The target is a MoaD/ThiS family protein from Candidatus Verstraetearchaeota, possibly one domain of a longer chain. Members of this family are small sulfur carriers with a ubiquitin-like fold.

Target sequence: MAIRIEFFATLRELLGTNSVELNCADTVGDAIFALIERFGEVFRDAVMEGEKIKEMVKILVNGRDVRELRGLETELSDGDCISIFPPVAGG

Starting nanobody (VHH) sequence: QWQLVESGGGLVQAGGSLRLSCTASGFTSLVLSWWWYRQTAGNEREWVAFISKRGSTYYADSVKGRFTISRDNAKNTVYLQMNSLKPEDTAVYYCAALLSRYRGFSWGQGTPVTVSS

This is the structural model for those sequences.
């Protein structure tokens, strides 16, 4: 299974890349965990507040906000694209 | 209240086998996905294996063909069967879990594995 992750805005500079590919994720939560393990506290601090995704962070699966789907339990299919936007302005 | 408890580590000779277990005790959440990681002194934690809610399994190249991850949902337990062990497999092995959408991620305390040559 191949999942494409695209980073937007300040996340690109923070992580030093525009995108990565993941091969071991069935849900959005699986993908977020893998990204935290790959990029460490830099990524975790950018997107997490405690055990939850920051309210101002936006995560899309194929253009749809996961909050309109099943959140971290949203299932992924081969070839899906996850887009991650950090908190904007002031944040 | 809720925690992950690893077991099954120990000392084994190269070529031998071990089976690790990790159980989610406390039962207030459903475990969705499980990971095994390992860490040697002075190094970053290394991913070893992953099993999804649906039972899909994935392995790091360094263990593929030798290690098998499996789960028993009735017991909220993940296993790591480690065969054909090598001295470079020596590490502290940690399990991690994604709980229901309500709780996020959790890590175990680790179980040491030593493989002697």

The site is built mostly from helices and loops, spanning parts of the target from Cys24 to Glu75, and mixes acidic, basic and nonpolar side chains. Numbering runs sequentially along each chain and follows no antibody scheme. All structures and binding effects here are computed predictions, with no experimental measurements behind them.

Each mutant makes one change to the current lead, the best binder so far. The starting design has no reliable modelled position on the target, so what its residues touch is unknown.

## Mutant 1

Binder Tyr58 lies in CDR2. Does p.Tyr58Glu raise predicted binding?

It doesn't; it lowers it. An acid replaces the aromatic ring, but neither complex is certain enough to show why that hurts.

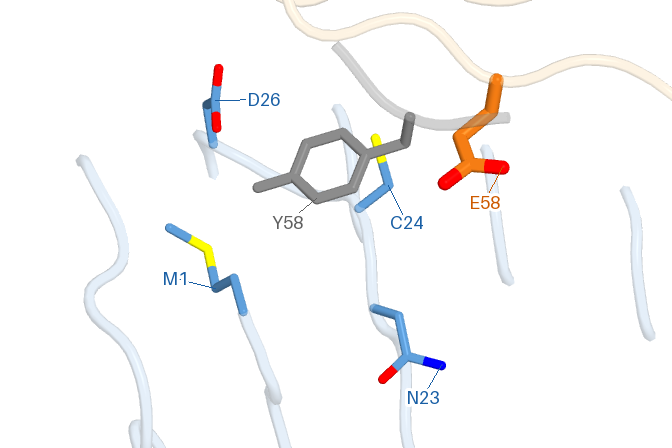
The p.Tyr58Glu change, with the old side chain gray, the new one orange, and target Met1, Asn23, Cys24 and Asp26 blue. Each close-up shows one of several predicted models, with close polar atoms joined by dashes; the text counts only contacts that most of the models share.

## Mutant 2

Would p.Ser52Lys, which puts a long, positive side chain in CDR2, bind better or worse than the current lead?

Worse, by prediction. Lysine may be too large here, though there is no trustworthy pose to check.

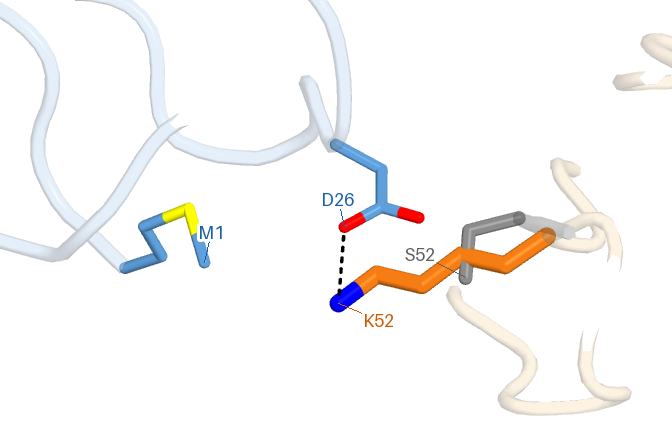
The p.Ser52Lys change with target Met1 and Asp26.

## Mutant 3

You need a binder at least as good as the current lead. Does p.Trp35Gly, in CDR1, clear that bar?

No, its predicted binding falls short. Removing so large a ring could cost packing within the nanobody or against the target, but the placement remains uncertain.

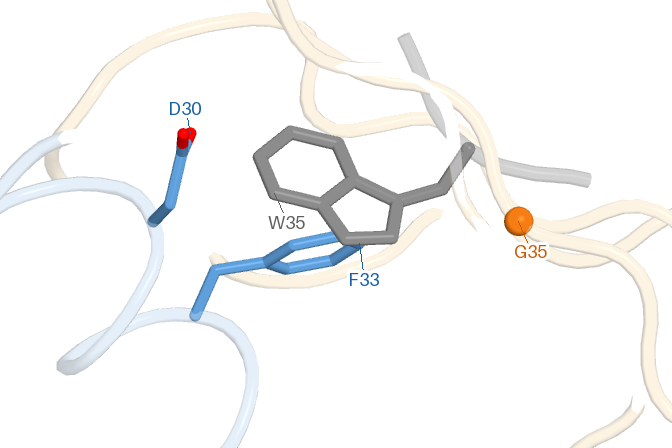
The p.Trp35Gly change with target Asp30 and Phe33.

## Mutant 4

In CDR3, p.Phe105Tyr adds a hydroxyl to an aromatic ring. Does it raise computed binding?

It doesn't; it lowers it. The position may prefer a wholly nonpolar ring, although no dependable contacts support that inference.

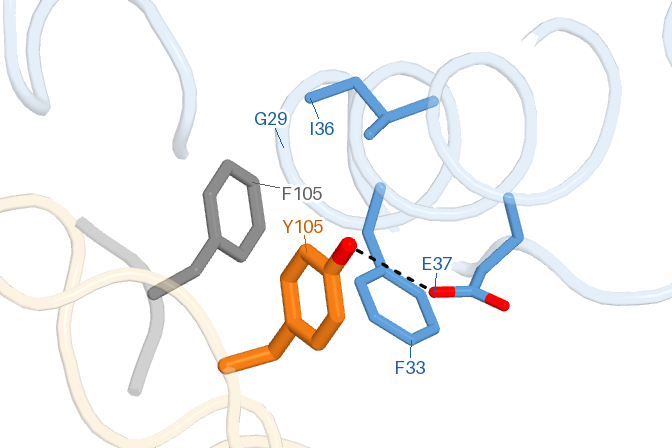
The p.Phe105Tyr change with target Gly29, Phe33, Ile36 and Glu37.

## Mutant 5

Would p.Leu32Arg, which gives a nonpolar CDR1 position a positive charge, bind better or worse?

It is predicted to bind worse than the current lead. The modelled complex is too uncertain to supply a reason.

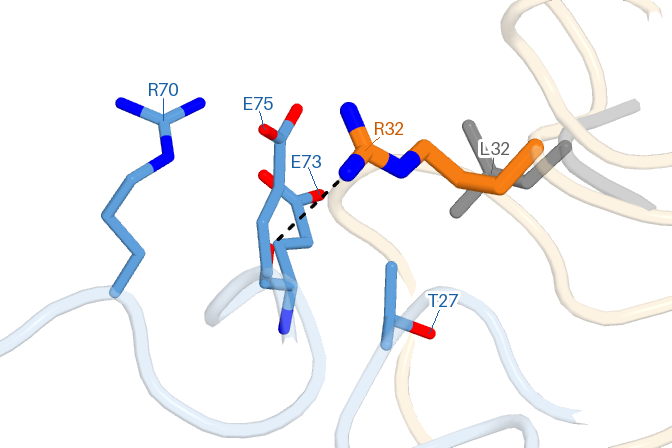
The p.Leu32Arg change with target Thr27, Arg70, Glu73 and Glu75.

## Mutant 6

In CDR2, p.Tyr58Phe keeps the ring and removes its hydroxyl. Does this mutant at least match the current lead?

No, its computed binding falls short. The hydroxyl may therefore be useful, though no partner for it can be identified.

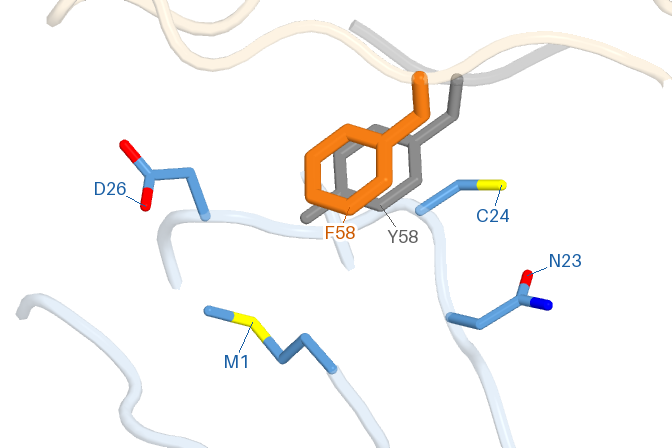
The p.Tyr58Phe change with target Met1, Asn23, Cys24 and Asp26.

## Mutant 7

Does p.Tyr58Asp, a short acid at the same position, raise predicted binding?

It doesn't; it lowers it, and the pose is again unresolved. With glutamate, phenylalanine and aspartate all behind tyrosine, the combination of ring and hydroxyl may matter.

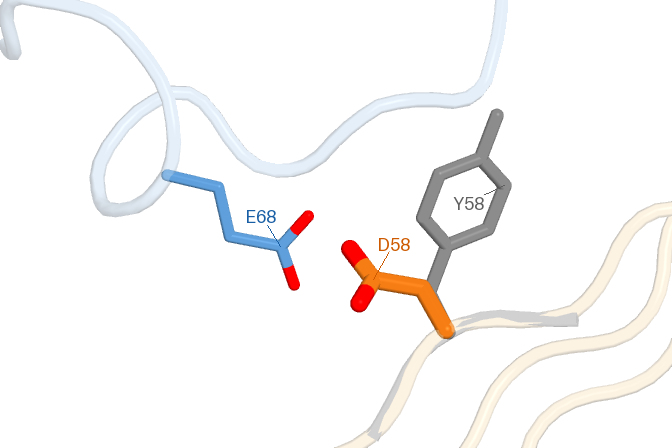
The p.Tyr58Asp change with target Glu68, the old binder overlaid on the new pose.

## Mutant 8

Would p.Val31Pro, in CDR1, bind better or worse than the current lead?

Worse, according to the prediction. Proline restricts the backbone and might distort the loop, but no reliable complex shows this.

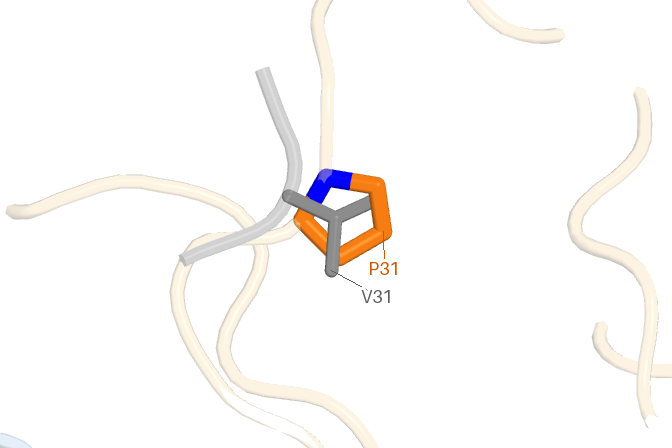
The p.Val31Pro change, with no target residue near enough to draw.

## Mutant 9

In CDR3, p.Phe105Leu trades a ring for a smaller, branched side chain. Is the mutant at least as good as the current lead?

No, its expected binding falls short. Contacts cannot be assigned, but losses with both leucine and tyrosine suggest a preference for a large, nonpolar ring.

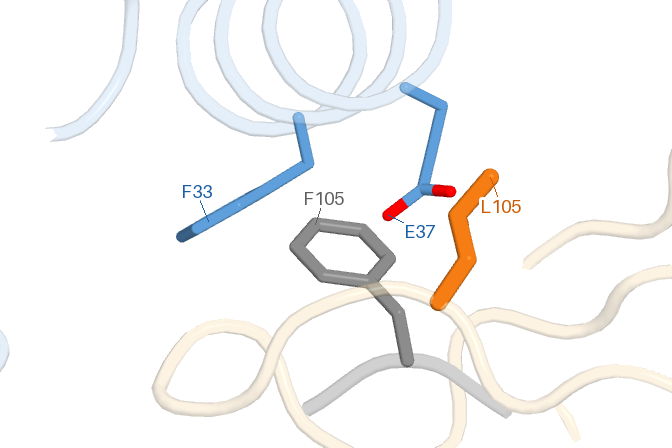
The p.Phe105Leu change with target Phe33 and Glu37, the old binder overlaid on the new pose.

## Mutant 10

Does p.Ser52Asn, which swaps a CDR2 hydroxyl for an amide, raise modelled binding?

It doesn't; it lowers it, so the starting design remains the current lead. Asparagine and lysine are both larger than serine, hinting at limited room, though the pose is still unsettled.

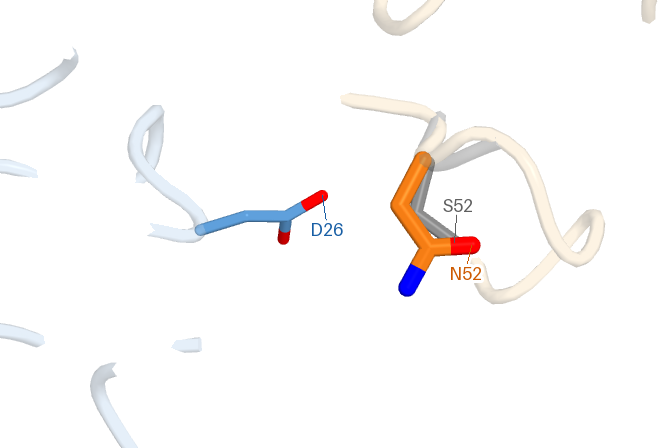
The p.Ser52Asn change with target Asp26, the old binder overlaid on the new pose.

## Mutant 11

Binder Arg103, in CDR3, has no assignable contacts. Would the neutral replacement p.Arg103Gln bind better or worse?

Far better, by prediction, and this mutant becomes the current lead. The nanobody now takes a well-defined position. Its Gln103 hydrogen-bonds to target Glu73 and to the backbone of target Arg70 and Leu72, and rests against Gly71 between them. Arginine's charge may have been unwelcome near target Arg67 and Arg70, whereas a neutral amide suits exposed backbone.

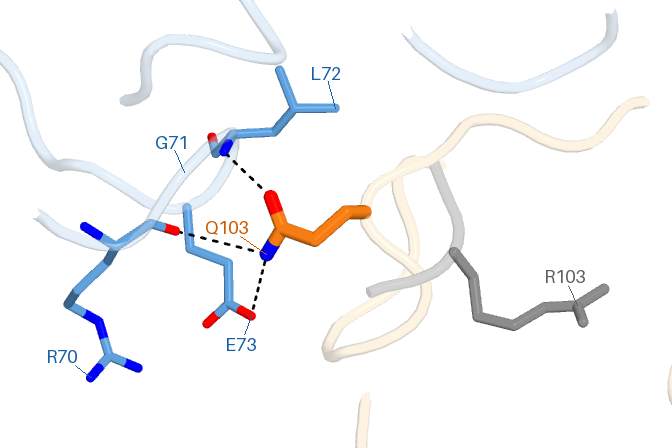
The p.Arg103Gln change with target Arg70, Gly71, Leu72 and Glu73, the old binder overlaid on the new pose.

## Mutant 12

Binder Leu98, in CDR3, sits against target Gly29 and Leu72. Does p.Leu98Trp at least match the current lead?

No, its predicted binding falls short. Tryptophan keeps both contacts and reaches target Glu73, but the nanobody shifts. Binder Trp47 and Phe50 now touch target Cys24, and binder Trp107 touches target Glu37. Meanwhile, the salt bridge from binder Lys53 to target Glu75 breaks, as do hydrogen bonds from binder Ser100 to target Glu73 and from binder Gln103 to the target's Arg70 backbone. The extra bulk probably pushes these polar partners out of register.

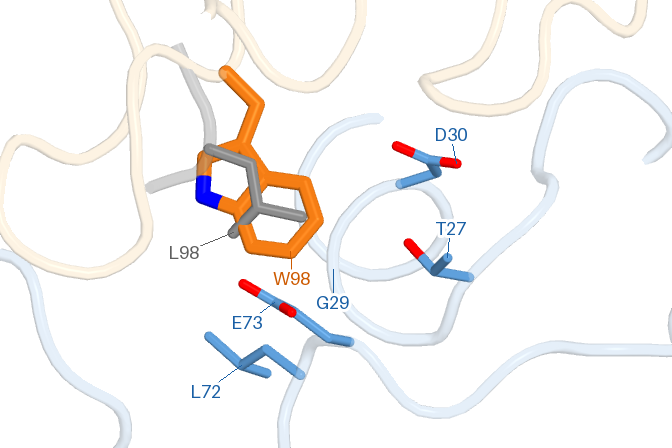
The p.Leu98Trp change with target Gly29, Leu72 and Glu73.

## Mutant 13

Binder Tyr102, in CDR3, hydrogen-bonds to target Glu51 and meets target Lys52 through packing and a backbone hydrogen bond. Does p.Tyr102Glu raise computed binding?

It doesn't; binding is about flat, and tyrosine stays. Glutamate retains only the backbone bond. Binder Tyr37 also loses contact with target Phe33, and binder Gln103 loses its bonds to target Arg70 and Glu73. The surviving backbone bond may hold the loop in place, but the contacts do not explain why these losses cost so little.

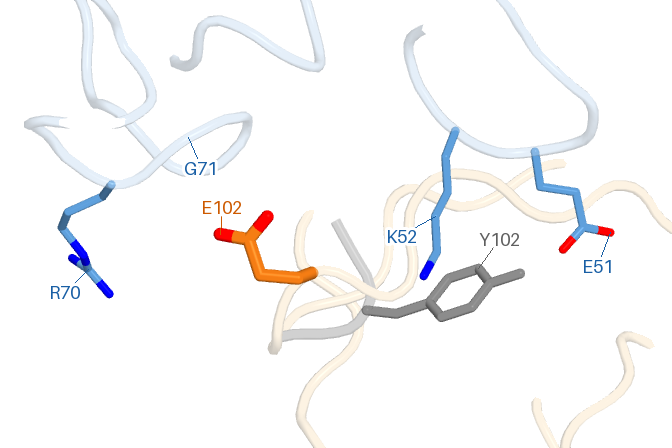
The p.Tyr102Glu change with target Glu51, Lys52, Arg70 and Gly71.

## Mutant 14

In the current lead, Trp35 of CDR1 lies against target Phe33. Would p.Trp35Gly bind better or worse in this background?

Far worse, by prediction, and the nanobody no longer has a reliable placement. Glycine has no side chain to cover target Phe33, so the change probably removes an important aromatic contact, and it may also loosen the nanobody's fold.

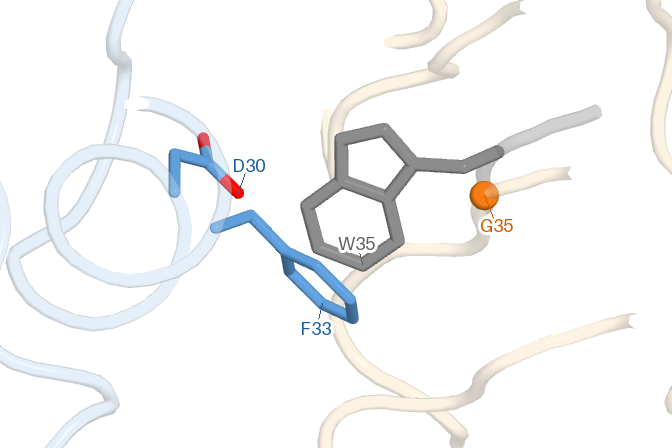
The p.Trp35Gly change beside target Asp30 and Phe33.

## Mutant 15

Binder Ser29, in CDR1, makes no consistent contact with the target. If you need to at least equal the current lead, does p.Ser29Gly clear the bar?

Yes, it surpasses it in predicted binding and is carried forward. Glycine makes no lasting contact either, and binder Ser100 loses its hydrogen bond to target Glu73. The contacts leave the gain unexplained, though glycine might allow a more comfortable loop shape.

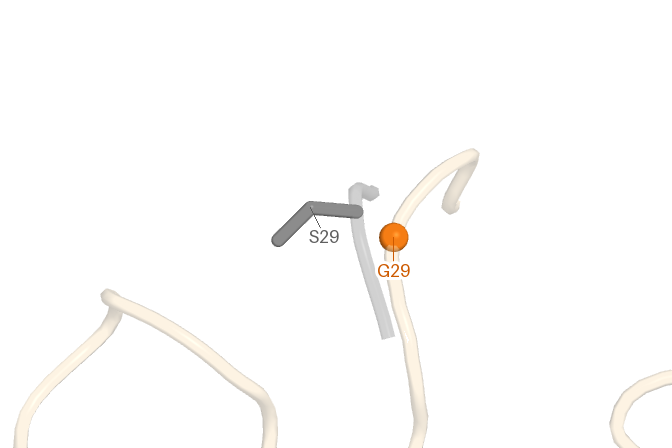
The p.Ser29Gly change, with no target residue near enough to draw.

## Mutant 16

Binder Gln103 touches target Gly71 and hydrogen-bonds to Arg70, Leu72 and Glu73 around it. Does p.Gln103Trp raise modelled binding?

It does, and this mutant becomes the current lead. Tryptophan nestles among target Ile53, Ile59, Val66, Arg67, Gly71 and Leu72, and both its backbone and its side chain hydrogen-bond to the backbone of Ile53.

Elsewhere, binder Tyr102 loses its backbone bond to target Lys52, binder Phe105 leaves target Leu72, and binder Arg45 approaches the like charge of target Arg44. Filling a largely nonpolar pocket probably outweighs these costs. Since a big ring fits, the original arginine's difficulty was more likely charge than size.

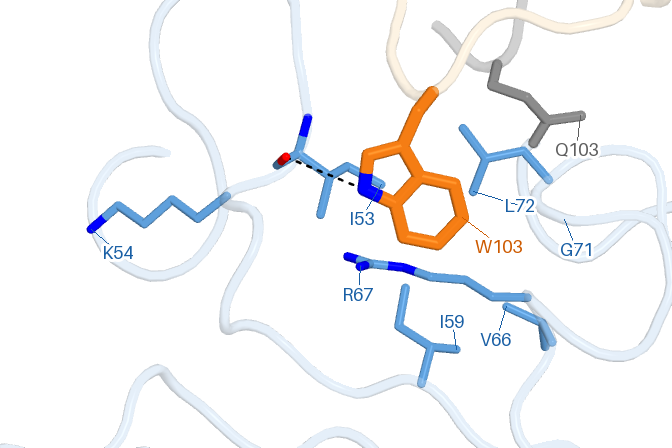
The p.Gln103Trp change with target Ile53, Ile59, Val66, Arg67, Gly71 and Leu72.

## Mutant 17

Binder Tyr102 still hydrogen-bonds to target Glu51 and leans on target Lys52. Would p.Tyr102Asp bind better or worse than the current lead?

Far worse, as computed, and the pose becomes uncertain. A short acid may lose the packing and be repelled by target Glu51. Glutamate was tolerated, but it is longer and was tried while this position still had its backbone bond. Either the side chain or the altered background could account for the difference.

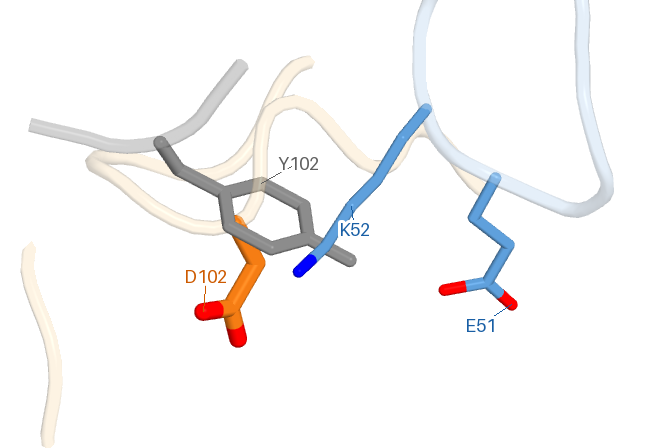
The p.Tyr102Asp change with target Glu51 and Lys52.

## Mutant 18

Binder Arg54, in CDR2, lies against target Asp26 and forms a salt bridge with target Glu75. Is p.Arg54Tyr at least as good as the current lead?

No, its predicted binding falls far short, and no dependable pose remains. Tyrosine cannot form the salt bridge, which suggests that this acidic patch needs a positive partner.

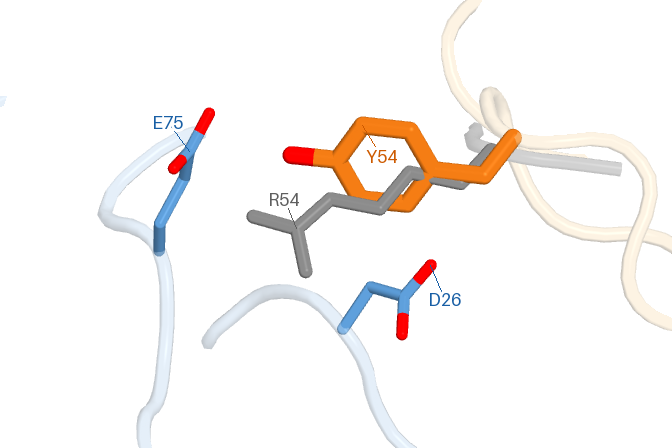
The p.Arg54Tyr change with target Asp26 and Glu75, the mutant overlaid on the earlier design's pose.

## Mutant 19

Binder Leu32, in CDR1, touches target Glu73. Does p.Leu32Ile raise predicted binding?

It does, and the change is kept. Isoleucine touches the same residue. Binder Trp35 and Tyr37 lose packing against target Asp30 and Glu37 respectively, while binder Arg45 is no longer close to target Arg44. Relief of that repulsion may help, but the contacts give no clear explanation. Together with the earlier loss on introducing arginine here, the result suggests that a compact, nonpolar side chain fits.

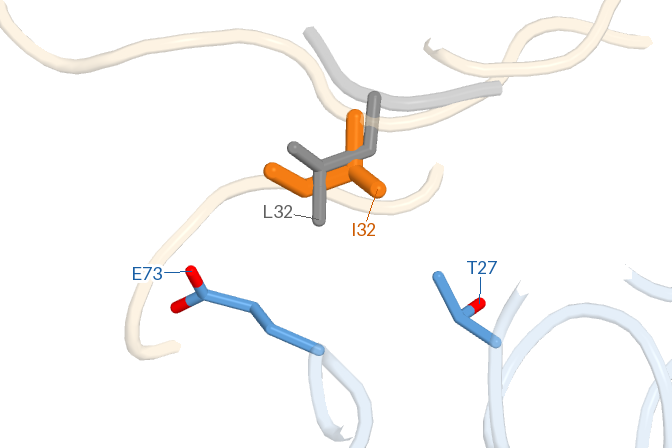
The p.Leu32Ile change with target Thr27 and Glu73.

## The resulting design

The best design overall is p.Ser29Gly/p.Leu32Ile/p.Arg103Trp, with position 103 passing through glutamine. It is predicted to bind far better than the start, and its modelled interface is well defined.

Final sequence: QWQLVESGGGLVQAGGSLRLSCTASGFTGLVISWWWYRQTAGNEREWVAFISKRGSTYYADSVKGRFTISRDNAKNTVYLQMNSLKPEDTAVYYCAALLSRYWGFSWGQGTPVTVSS

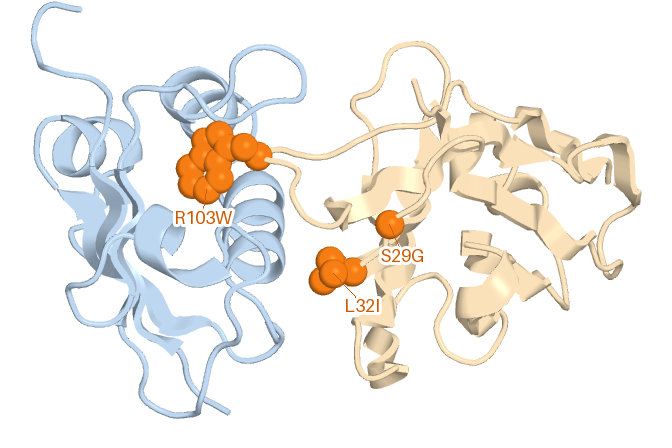
The whole final complex, with the target pale blue, the binder pale orange, and side chains that differ from the start as orange spheres.

## What this target wants

In CDR3, the predictions favor an uncharged hydrogen-bonding residue at binder position 103, best of all tryptophan, which fills the pocket around target Ile53 and Leu72. They also favor aromatic cover for target Phe33, supplied by binder Trp35, Tyr37, Phe105 and Trp107, although only positions 35 and 105 were varied. Binder Leu98 appears suitably sized for target Gly29 and Leu72, and binder Tyr102 is the safest partner for target Glu51 and Lys52.

In CDR2, they favor positive charge facing target Glu75, provided by binder Arg54 and the untested Lys53. Binder Ser52 offers a small hydrogen-bonding group to target Asp26, and binder Tyr58 rests on target Cys24. In CDR1, they favor glycine at 29 and isoleucine at 32.

The predictions argue against arginine at binder positions 32 and 103, proline at 31, added bulk at 52 or 98, and the replacements tried at 58 and 105. The largest predicted losses come from glycine at 35, tyrosine at 54 and aspartate at 102.